# Fitting an antibody to a HicB-like antitoxin domain

A phenylalanine, with its broad, nonpolar ring, sat on a strand of the target, a HicB-like antitoxin domain-containing protein from Cytophagales. Around it lay a second phenylalanine, a methionine, acidic loops and a glutamate-rich helix.

Target sequence: MHEMKSRNYKVHITKQEDGGYMANIPSLQHCFSFGETIEEAIEHVKEALEGVLMVMEEKGLPIPDDNDVIEASITISESSSKNRLSNLVSA

The binder was an antibody Fv, numbered here sequentially along each chain rather than by an antibody scheme.

Starting sequences: VH: EVQLVESGGGLVQPDGSLRLSCAVSGYSIKNSLFHNWIRQAPGKGLEWVASVLNEDYSTYNPSVKGRITISRDDSKNTFYLQMNSLRAEDTAVYYCARTRYKKGALFMAVWGQGTLVTVSS VL: DIQLTQSPSSLSASVGDRVTITCRASQSLSLYVFGSLNWYQQKPGKAPKLLIYAASNLQSGVPSRFSGSGSGTDFTLTISSLQPEDFATYYCQQSNSYTATFGQGTKVEIK

Predicted structure:
Amino acid sequence: MHEMKSRNYKVHITKQEDGGYMANIPSLQHCFSFGETIEEAIEHVKEALEGVLMVMEEKGLPIPDDNDVIEASITISESSSKNRLSNLVSA
Amino acid sequence: EVQLVESGGGLVQPDGSLRLSCAVSGYSIKNSLFHNWIRQAPGKGLEWVASVLNEDYSTYNPSVKGRITISRDDSKNTFYLQMNSLRAEDTAVYYCARTRYKKGALFMAVWGQGTLVTVSS
Amino acid sequence: DIQLTQSPSSLSASVGDRVTITCRASQSLSLYVFGSLNWYQQKPGKAPKLLIYAASNLQSGVPSRFSGSGSGTDFTLTISSLQPEDFATYYCQQSNSYTATFGQGTKVEIK
């Protein structure tokens, strides 16, 4: 068994006001799609990704990937920070 | 109740500039799909002008030759059409419209009432 | 980009008539993720109103005498029994993530 090399891409999912979902791949310009479910949005953005990569290969453009990208999140409480900033600005 | 209301139309001189506004109520534009401007010259059909998805993605009809910029302000729940170097052929009623997605299609589900732009010659 | 051509450009009909309007795309819409066709009605002095989305789906509040069909390059709007309020201009339209295109319109007039 040979381990296949692949390109990894991070997908951002945004819930829409009308109940649907947008999926986008931030490392590629204009690579996004939509779905009525998260699964559909991912499926559609994968199709968009394949098209974007094919065009980039045809044009000989460098193809980025996210193989080395690690995503994390930080949660900050706003009550303490806002009170302190408000005092500095208004005083 | 969802409403889109255009404003900012009027009489403008050739080569002038005008900014149209579409005020949105009944939903937040921040996490919504495309918002659009469509125009209709007197006695003519509908012509798509521009669409905005977010701060980083807007698209334009090639016929407007880079003279037009669409933008949005999520804090005001409003999107705009900045028109520069106006010509007589830009005379039209300008509609704003909201895109929705269903069943594999994007469509303009809700429209404003339109605002008239007249470029006097 | 995709061009949409409607046929006929205008027609005259009587109340009760069956009316058929066609829209032809310059490229198959099946080639696009969002490649489906929508239909709008516009009365003089009014904004367009969505009738049908995704070729055949009737928008809420639209009378059942309106129907749509088609795929690929050829699409049809049918009004099964024309009513006085249906005299208007009808537009086909498609959107993708890059552009939107309207047909040139079909005006339906009283004979």

Every structure and every effect on binding came from computational prediction, and none was measured. Each mutant was built from and compared with the best design so far, called the parent.

## The heavy chain and the acidic loops

For the heavy Y27->K + heavy S28->T mutant, the interface was predicted to bind better. The starting design had no reliable placement on the target. Now heavy K27, in CDR-H1, lay against target E17 and formed a salt bridge with target D18, while heavy T28 grazed target E17. A positive charge beside an acidic loop was a plausible reason, although the edits were not separated. This mutant became the parent.

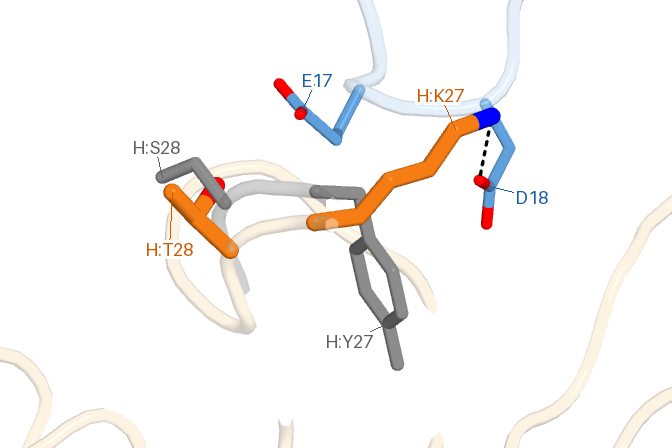
Heavy Y27->K + heavy S28->T beside target E17 and D18, with old side chains gray, new ones orange and target residues blue. Here and below, any dashes link polar atoms that lie close in one sampled model; the text follows the consensus of the predictions, so the two can differ.

The predicted outcome of heavy T28->H + heavy Y101->I was a large loss of binding. In the parent, heavy Y101 in CDR-H3 had rested across target F34, G35 and E36, while heavy T28 made only glancing contact. The mutant could not be placed with confidence, so neither edit could be singled out, and the parent stayed.

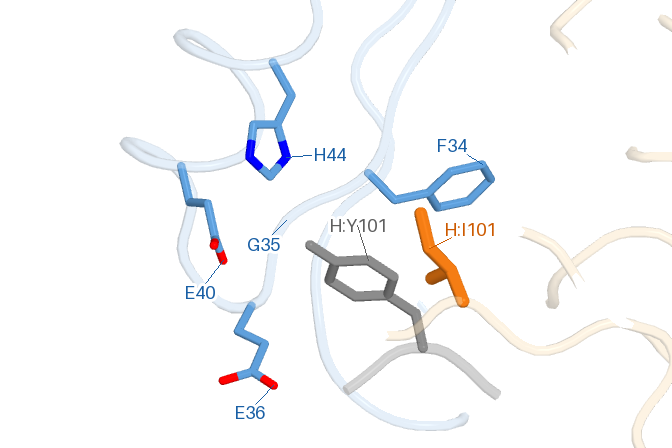
Heavy Y101->I with target F34, G35, E36, E40 and H44.

## The light chain loops and their heavy chain partners

Checked in silico, light Y32->F + light S97->E looked like a wash. Light position 32, in CDR-L1, made no lasting contact with either ring. Light position 97, in CDR-L3, leaned on target F32 as serine or glutamate, and the new charge found no partner. Neither edit was kept.

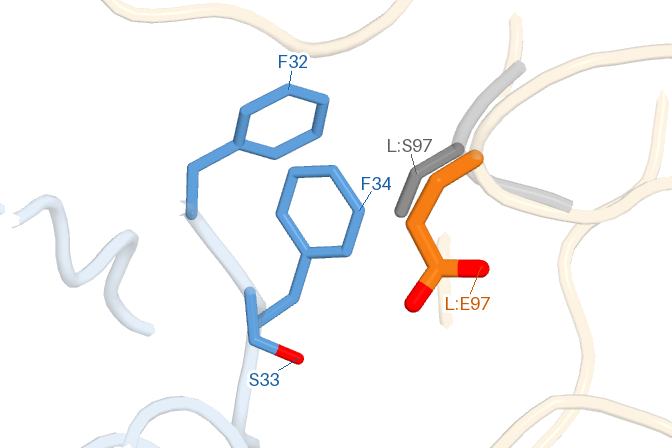
Light S97->E with target F32, S33 and F34.

Next came heavy R98->M + light Y32->Q. Relative to the parent, predicted affinity was sharply lowered. Heavy R98 in CDR-H3 had formed a salt bridge with target D18, which uncharged methionine could not supply, and the mutant had no dependable pose. Since light Y32 had no stable contact to lose, the missing charge was the likelier cause.

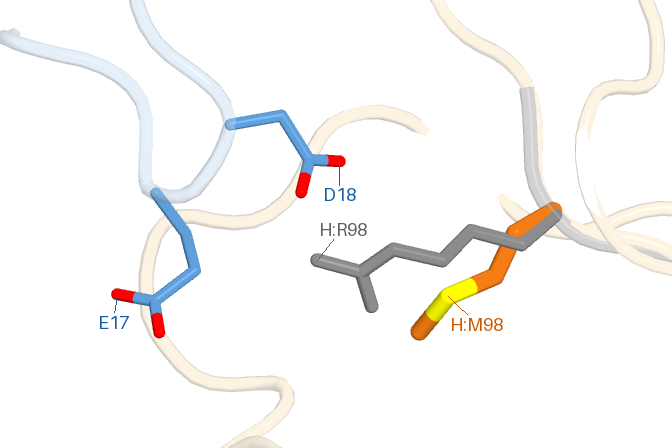
Heavy R98->M laid onto the parent's pose, with target E17 and D18.

With heavy K27->V + heavy N31->Y + heavy S32->N + light Y32->N, the binder's affinity was expected to fall. No convincing complex emerged. Valine could not preserve the bridge from heavy K27 to target D18. Heavy N31 had touched target T14 and shared a backbone-to-backbone hydrogen bond with target E17, while heavy S32 brushed target Q16 and E17. Larger side chains may have disturbed that close approach. The parent was retained.

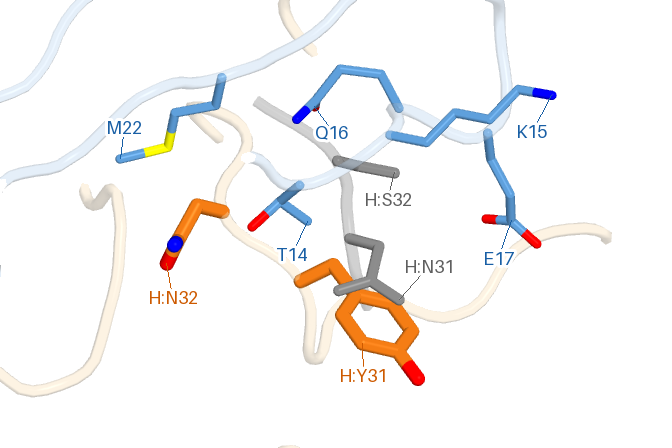
Heavy N31->Y + heavy S32->N with target T14, K15, Q16, E17 and M22.

## The aromatic strand and the neighboring helix

For the heavy L33->N + heavy G104->R mutant, the modelled interface bound far better. Heavy L33 had contacted target Q16 and F34, and asparagine kept only the latter. Heavy G104 had made no consistent contact, whereas arginine reached the helix and hydrogen-bonded to target H44. Elsewhere, heavy R100 gained a hydrogen bond to the backbone of target D18, and heavy F34 left target F34. A long, positive side chain probably suited the acidic helix, but the credit belonged to the pair, and both edits were carried forward.

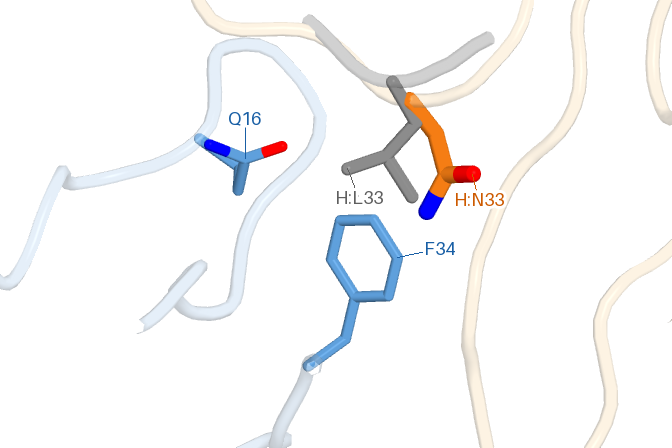
Heavy L33->N with target Q16 and F34.

The computed outcome of heavy Y101->T + heavy K103->G + light Y32->F + light F34->M was a gain in binding. Heavy T101 stayed on target F34 but gave up target G35 and E36. Heavy G103 preserved the hydrogen bond to target E36, which came from the backbone and needed no lysine side chain. Light M34 met target F34 as its predecessor had, and light F32 remained out of steady contact.

Heavy T28 also gained a backbone hydrogen bond to target E17, while heavy R100 lost its bond to the backbone of target D18. Smaller or more flexible residues may have let the loops settle differently. All four edits entered the parent.

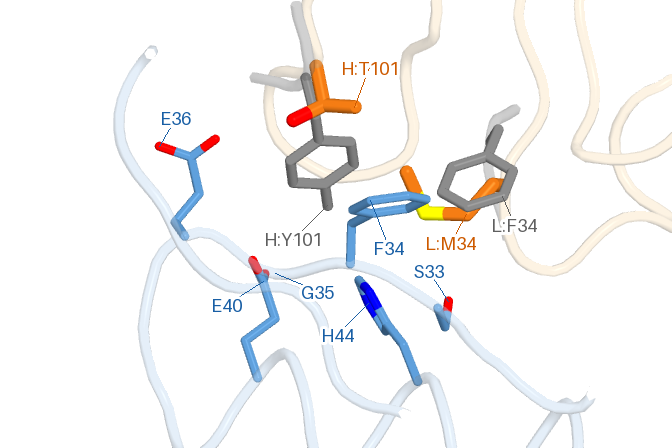
Heavy Y101->T + light F34->M with target S33, F34, G35, E36, E40 and H44.

On computational inspection, heavy K27->Y + heavy T28->S + heavy T101->F + heavy R104->G looked like a severe downgrade. In this parent, heavy R104 lay against target H44 and formed a salt bridge with target E47, while heavy K27 and T28 held target D18 and E17. The edits removed positive charge at both ends of the site and replaced the threonine on target F34 with a ring. No trustworthy pose remained, and the mutant was dropped.

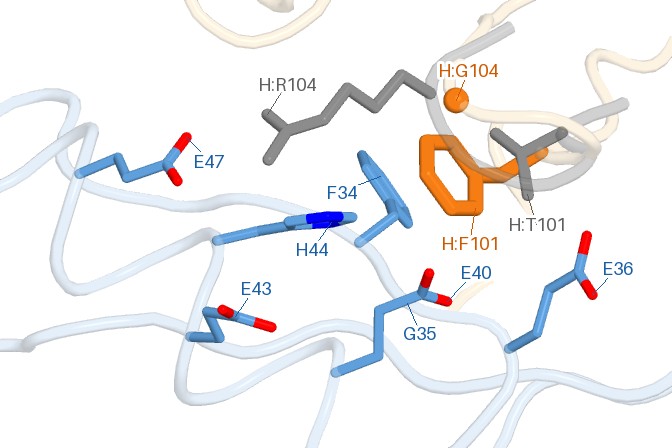
Heavy T101->F + heavy R104->G with target F34, E36, E40, E43, H44 and E47.

## CDR-H2 and the hydrophobic patch

The next mutant carried heavy K27->R + heavy L53->V. Its predicted affinity was lower than the parent's. Arginine preserved the contacts with target E17 and D18. Heavy L53 had spanned target M22, F32 and F34, but the shorter valine missed target F34, and heavy T28 lost a hydrogen bond to target E17. Heavy Y57 gained contact with target M22 and a hydrogen bond to target N24, and light Y98 bonded to the backbone of target H30, apparently without making up the difference.

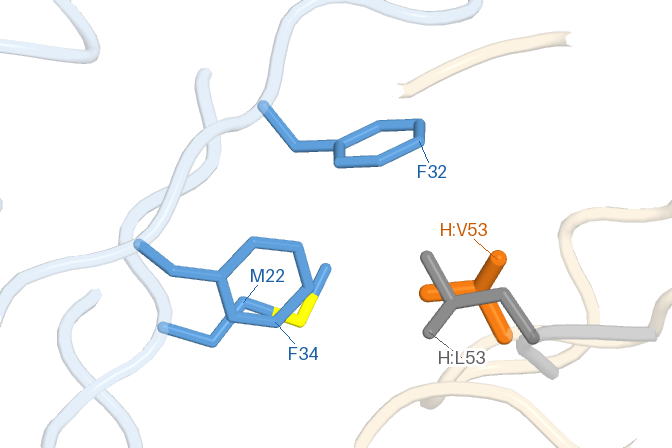
Heavy L53->V with target M22, F32 and F34.

When the binder carried heavy L53->Y + heavy D56->I, its computed affinity fell. Tyrosine kept target M22 and hydrogen-bonded to target Q16, but left both target phenylalanines. Heavy position 56 only skimmed target H30, before and after. Heavy F34 gained contact with target F34, while heavy T28 again lost a hydrogen bond to target E17. A new polar bond seemed a poor exchange for leucine's nonpolar fit.

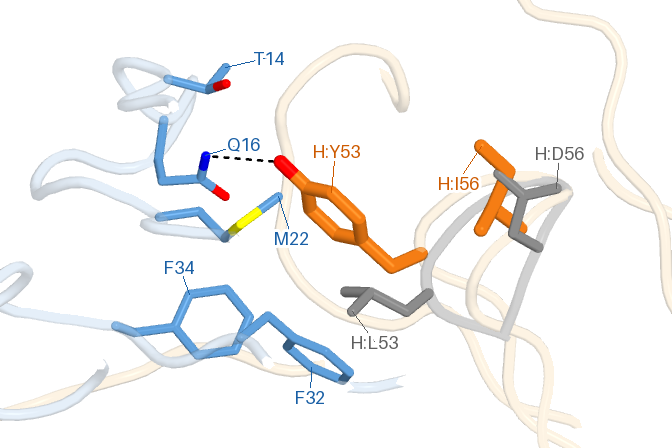
Heavy L53->Y + heavy D56->I with target T14, Q16, M22, F32 and F34.

For the heavy K27->F + heavy L53->Y mutant, the interface was predicted to bind far worse. Phenylalanine still lay against target E17 but could not form a salt bridge with target D18, although heavy R100 gained one. Tyrosine covered target M22 and F32 but missed target F34. Heavy T28 and N31 both lost hydrogen bonds to target E17, suggesting that CDR-H1 had loosened. The parent kept heavy K27 and L53.

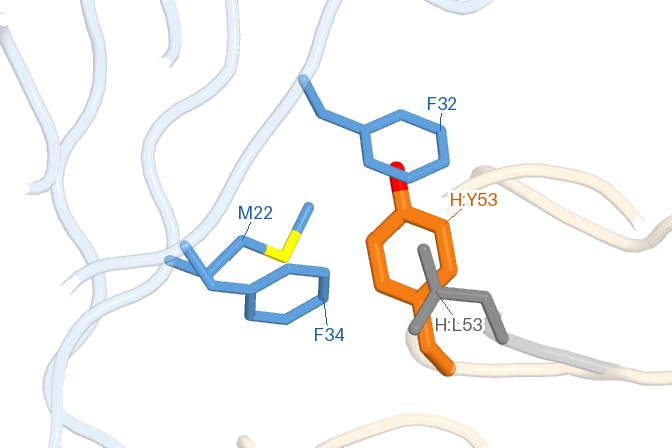
Heavy L53->Y with target M22, F32 and F34.

## CDR-H1 and CDR-H3 across the strands and helix

The modelled outcome of heavy S32->P + heavy T101->Y was a large loss of binding. Proline replaced serine's faint contacts with packing against target T14 and M22 and a backbone hydrogen bond to target Q16. Tyrosine spread beyond target F34 to Q16, G20 and G35, and bonded to the backbone of target G19 and Y21. Heavy N31, N33 and F34 gained contacts too.

However, heavy T28 and N31 lost hydrogen bonds to target E17, and heavy N31 left target T14. Rigid proline or bulky tyrosine may have displaced CDR-H1, though the contacts alone did not explain so large a drop.

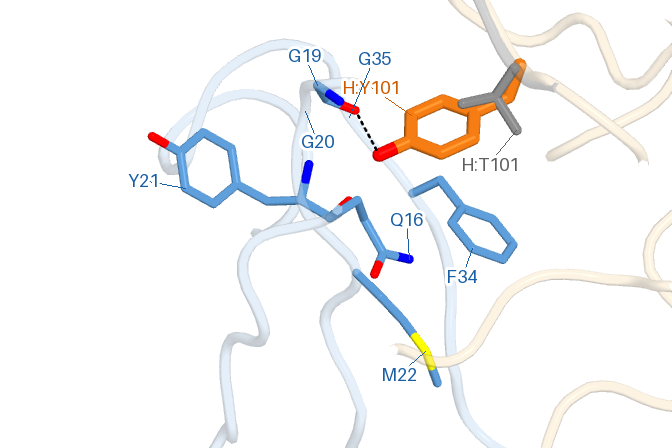
Heavy T101->Y with target Q16, G19, G20, Y21, M22, F34 and G35.

Evaluated in silico, heavy S32->R + heavy T99->Y + heavy G103->M + heavy R104->Q looked like a major downgrade. Its position on the target was uncertain. Neutral glutamine could not reproduce the salt bridge to target E47. The other edits added bulk where heavy S32 had grazed target Q16 and E17, heavy T99 had grazed target D18, and heavy G103 had bonded to target E36. Lost charge, crowding or both could have been responsible.

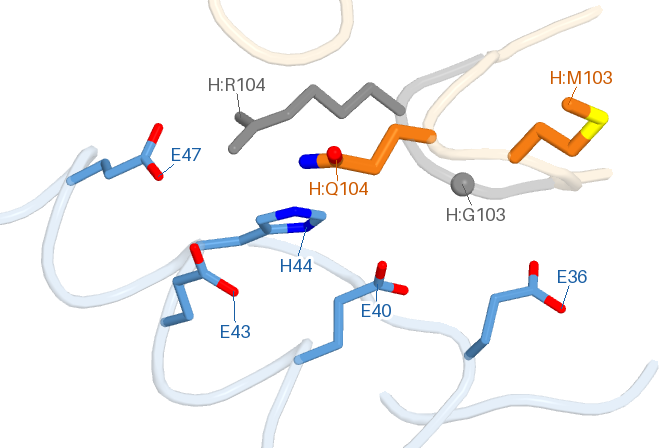
Heavy R104->Q + heavy G103->M laid onto the parent's pose, with target E36, E40, E43, H44 and E47.

Then came heavy T28->G + heavy S32->A + heavy R104->S + light S97->G. Against the parent, expected affinity was greatly lowered. Every edit shrank a side chain, including those of heavy T28 on target E17, heavy R104 on target H44 and E47, and light S97 on target F32. No reliable pose was found, perhaps because several supports were weakened at once.

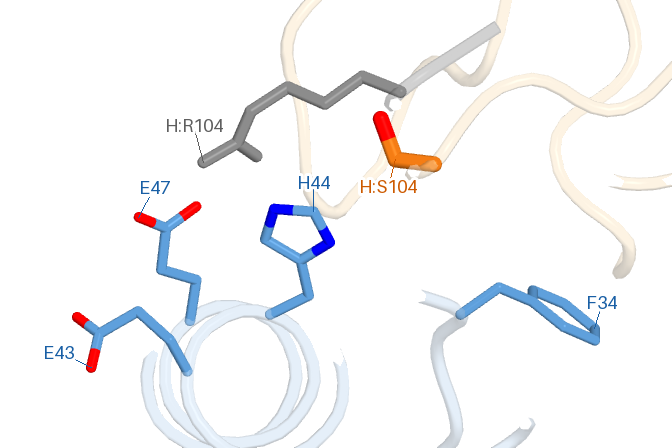
Heavy R104->S with target F34, E43, H44 and E47.

## The charged rim and the aromatic center

With heavy Y57->N + heavy R98->D, affinity was predicted to fall. Heavy Y57 in CDR-H2 had rested on target H30 and F32, and asparagine kept both, now hydrogen-bonding to the histidine. Aspartate at heavy position 98 lost the bridge to target D18 and made no lasting contact, plausibly because like charges repel. Heavy T28 also lost its packing and backbone bond with target E17, though heavy F34 gained contact with target F34.

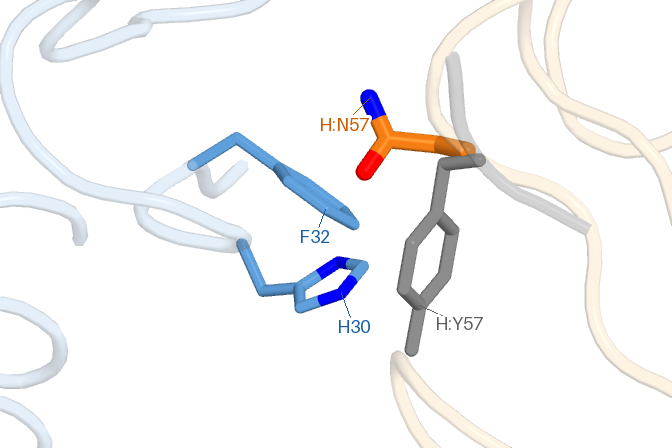
Heavy Y57->N with target H30 and F32.

The predicted outcome of heavy T28->K + heavy R100->N + heavy R104->N + light M34->R was a steep loss of binding. The edits replaced the threonine bonded to target E17, removed arginines from beside target D18 and E47, and put a charge where methionine had met target F34. The complex could not be modelled with confidence. Net charge was unchanged, which suggested that the placement of charges mattered.

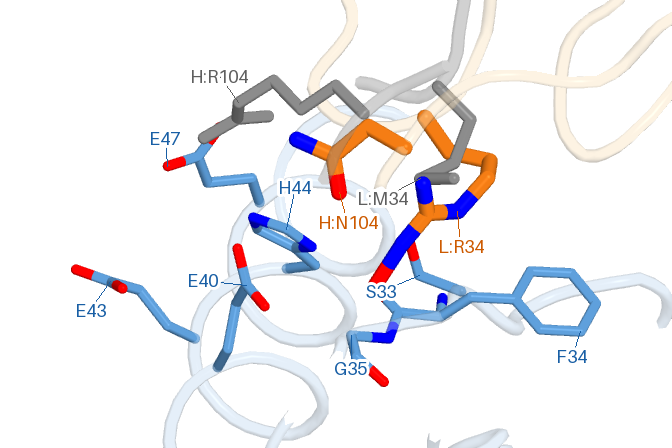
Light M34->R + heavy R104->N with target S33, F34, G35, E40, E43, H44 and E47.

For the heavy N33->W + heavy K102->Y mutant, computed binding was far worse. Tryptophan extended asparagine's contact with target F34 to target M22 and S33, and tyrosine settled against target E36, which lysine had hardly reached. Meanwhile, heavy L53 lost target F34, heavy G103 lost its backbone bond to target E36, and heavy T28 lost a hydrogen bond to target E17. The large rings seemed to win contacts at their neighbors' expense, and the parent stayed.

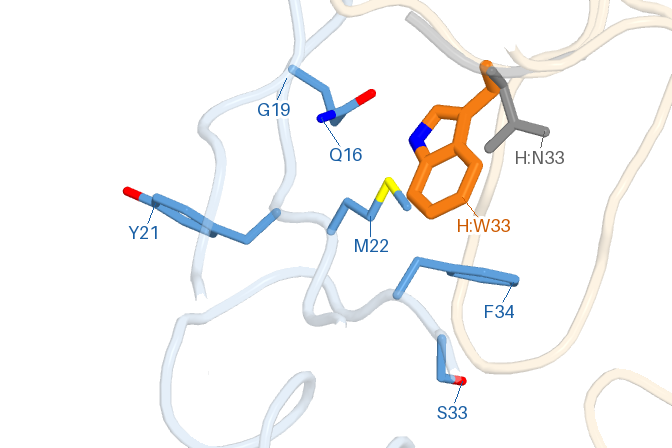
Heavy N33->W with target Q16, G19, Y21, M22, S33 and F34.

## The whole interface

The best design carried heavy Y27->K + S28->T + L33->N + Y101->T + K103->G + G104->R and light Y32->F + F34->M. It was predicted to bind far better than the start, with a confidently modelled interface.

Final sequences: VH: EVQLVESGGGLVQPDGSLRLSCAVSGKTIKNSNFHNWIRQAPGKGLEWVASVLNEDYSTYNPSVKGRITISRDDSKNTFYLQMNSLRAEDTAVYYCARTRTKGRALFMAVWGQGTLVTVSS VL: DIQLTQSPSSLSASVGDRVTITCRASQSLSLFVMGSLNWYQQKPGKAPKLLIYAASNLQSGVPSRFSGSGSGTDFTLTISSLQPEDFATYYCQQSNSYTATFGQGTKVEIK

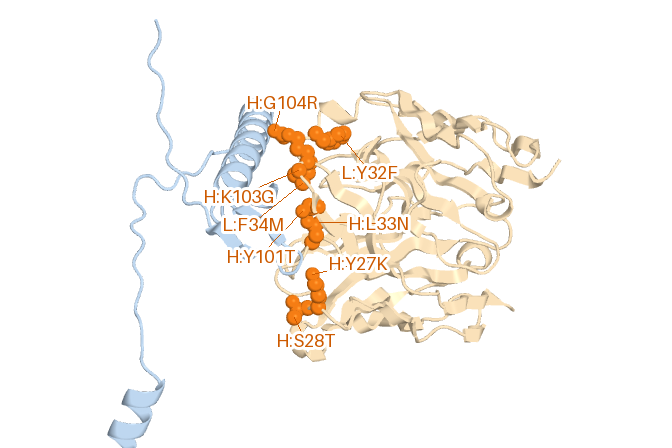
The final complex, with the target pale blue, the binder pale orange and side chains that differ from the start as orange spheres.

The predictions favored positive side chains at both acidic ends of the site: heavy K27 and R98 at target D18, and heavy R104 at target H44 and E47. They also favored hydrogen bonds from heavy T28 and the heavy N31 backbone to target E17, and from the heavy G103 backbone to target E36.

In the center, they favored moderate size. Nonpolar heavy L53 spanned target M22, F32 and F34, while compact heavy N33 and T101 and flexible light M34 surrounded target F34. Heavy F34, heavy Y57 and light S97 covered target F32, and light V33 rested on the helix.

The predictions disfavored mutants that removed or reversed the bridging charges, resized heavy L53, or put large rings at heavy positions 33 and 101 in the finished interface, even when these added contacts. Because edits always came in groups, each preference for a single position remained an inference.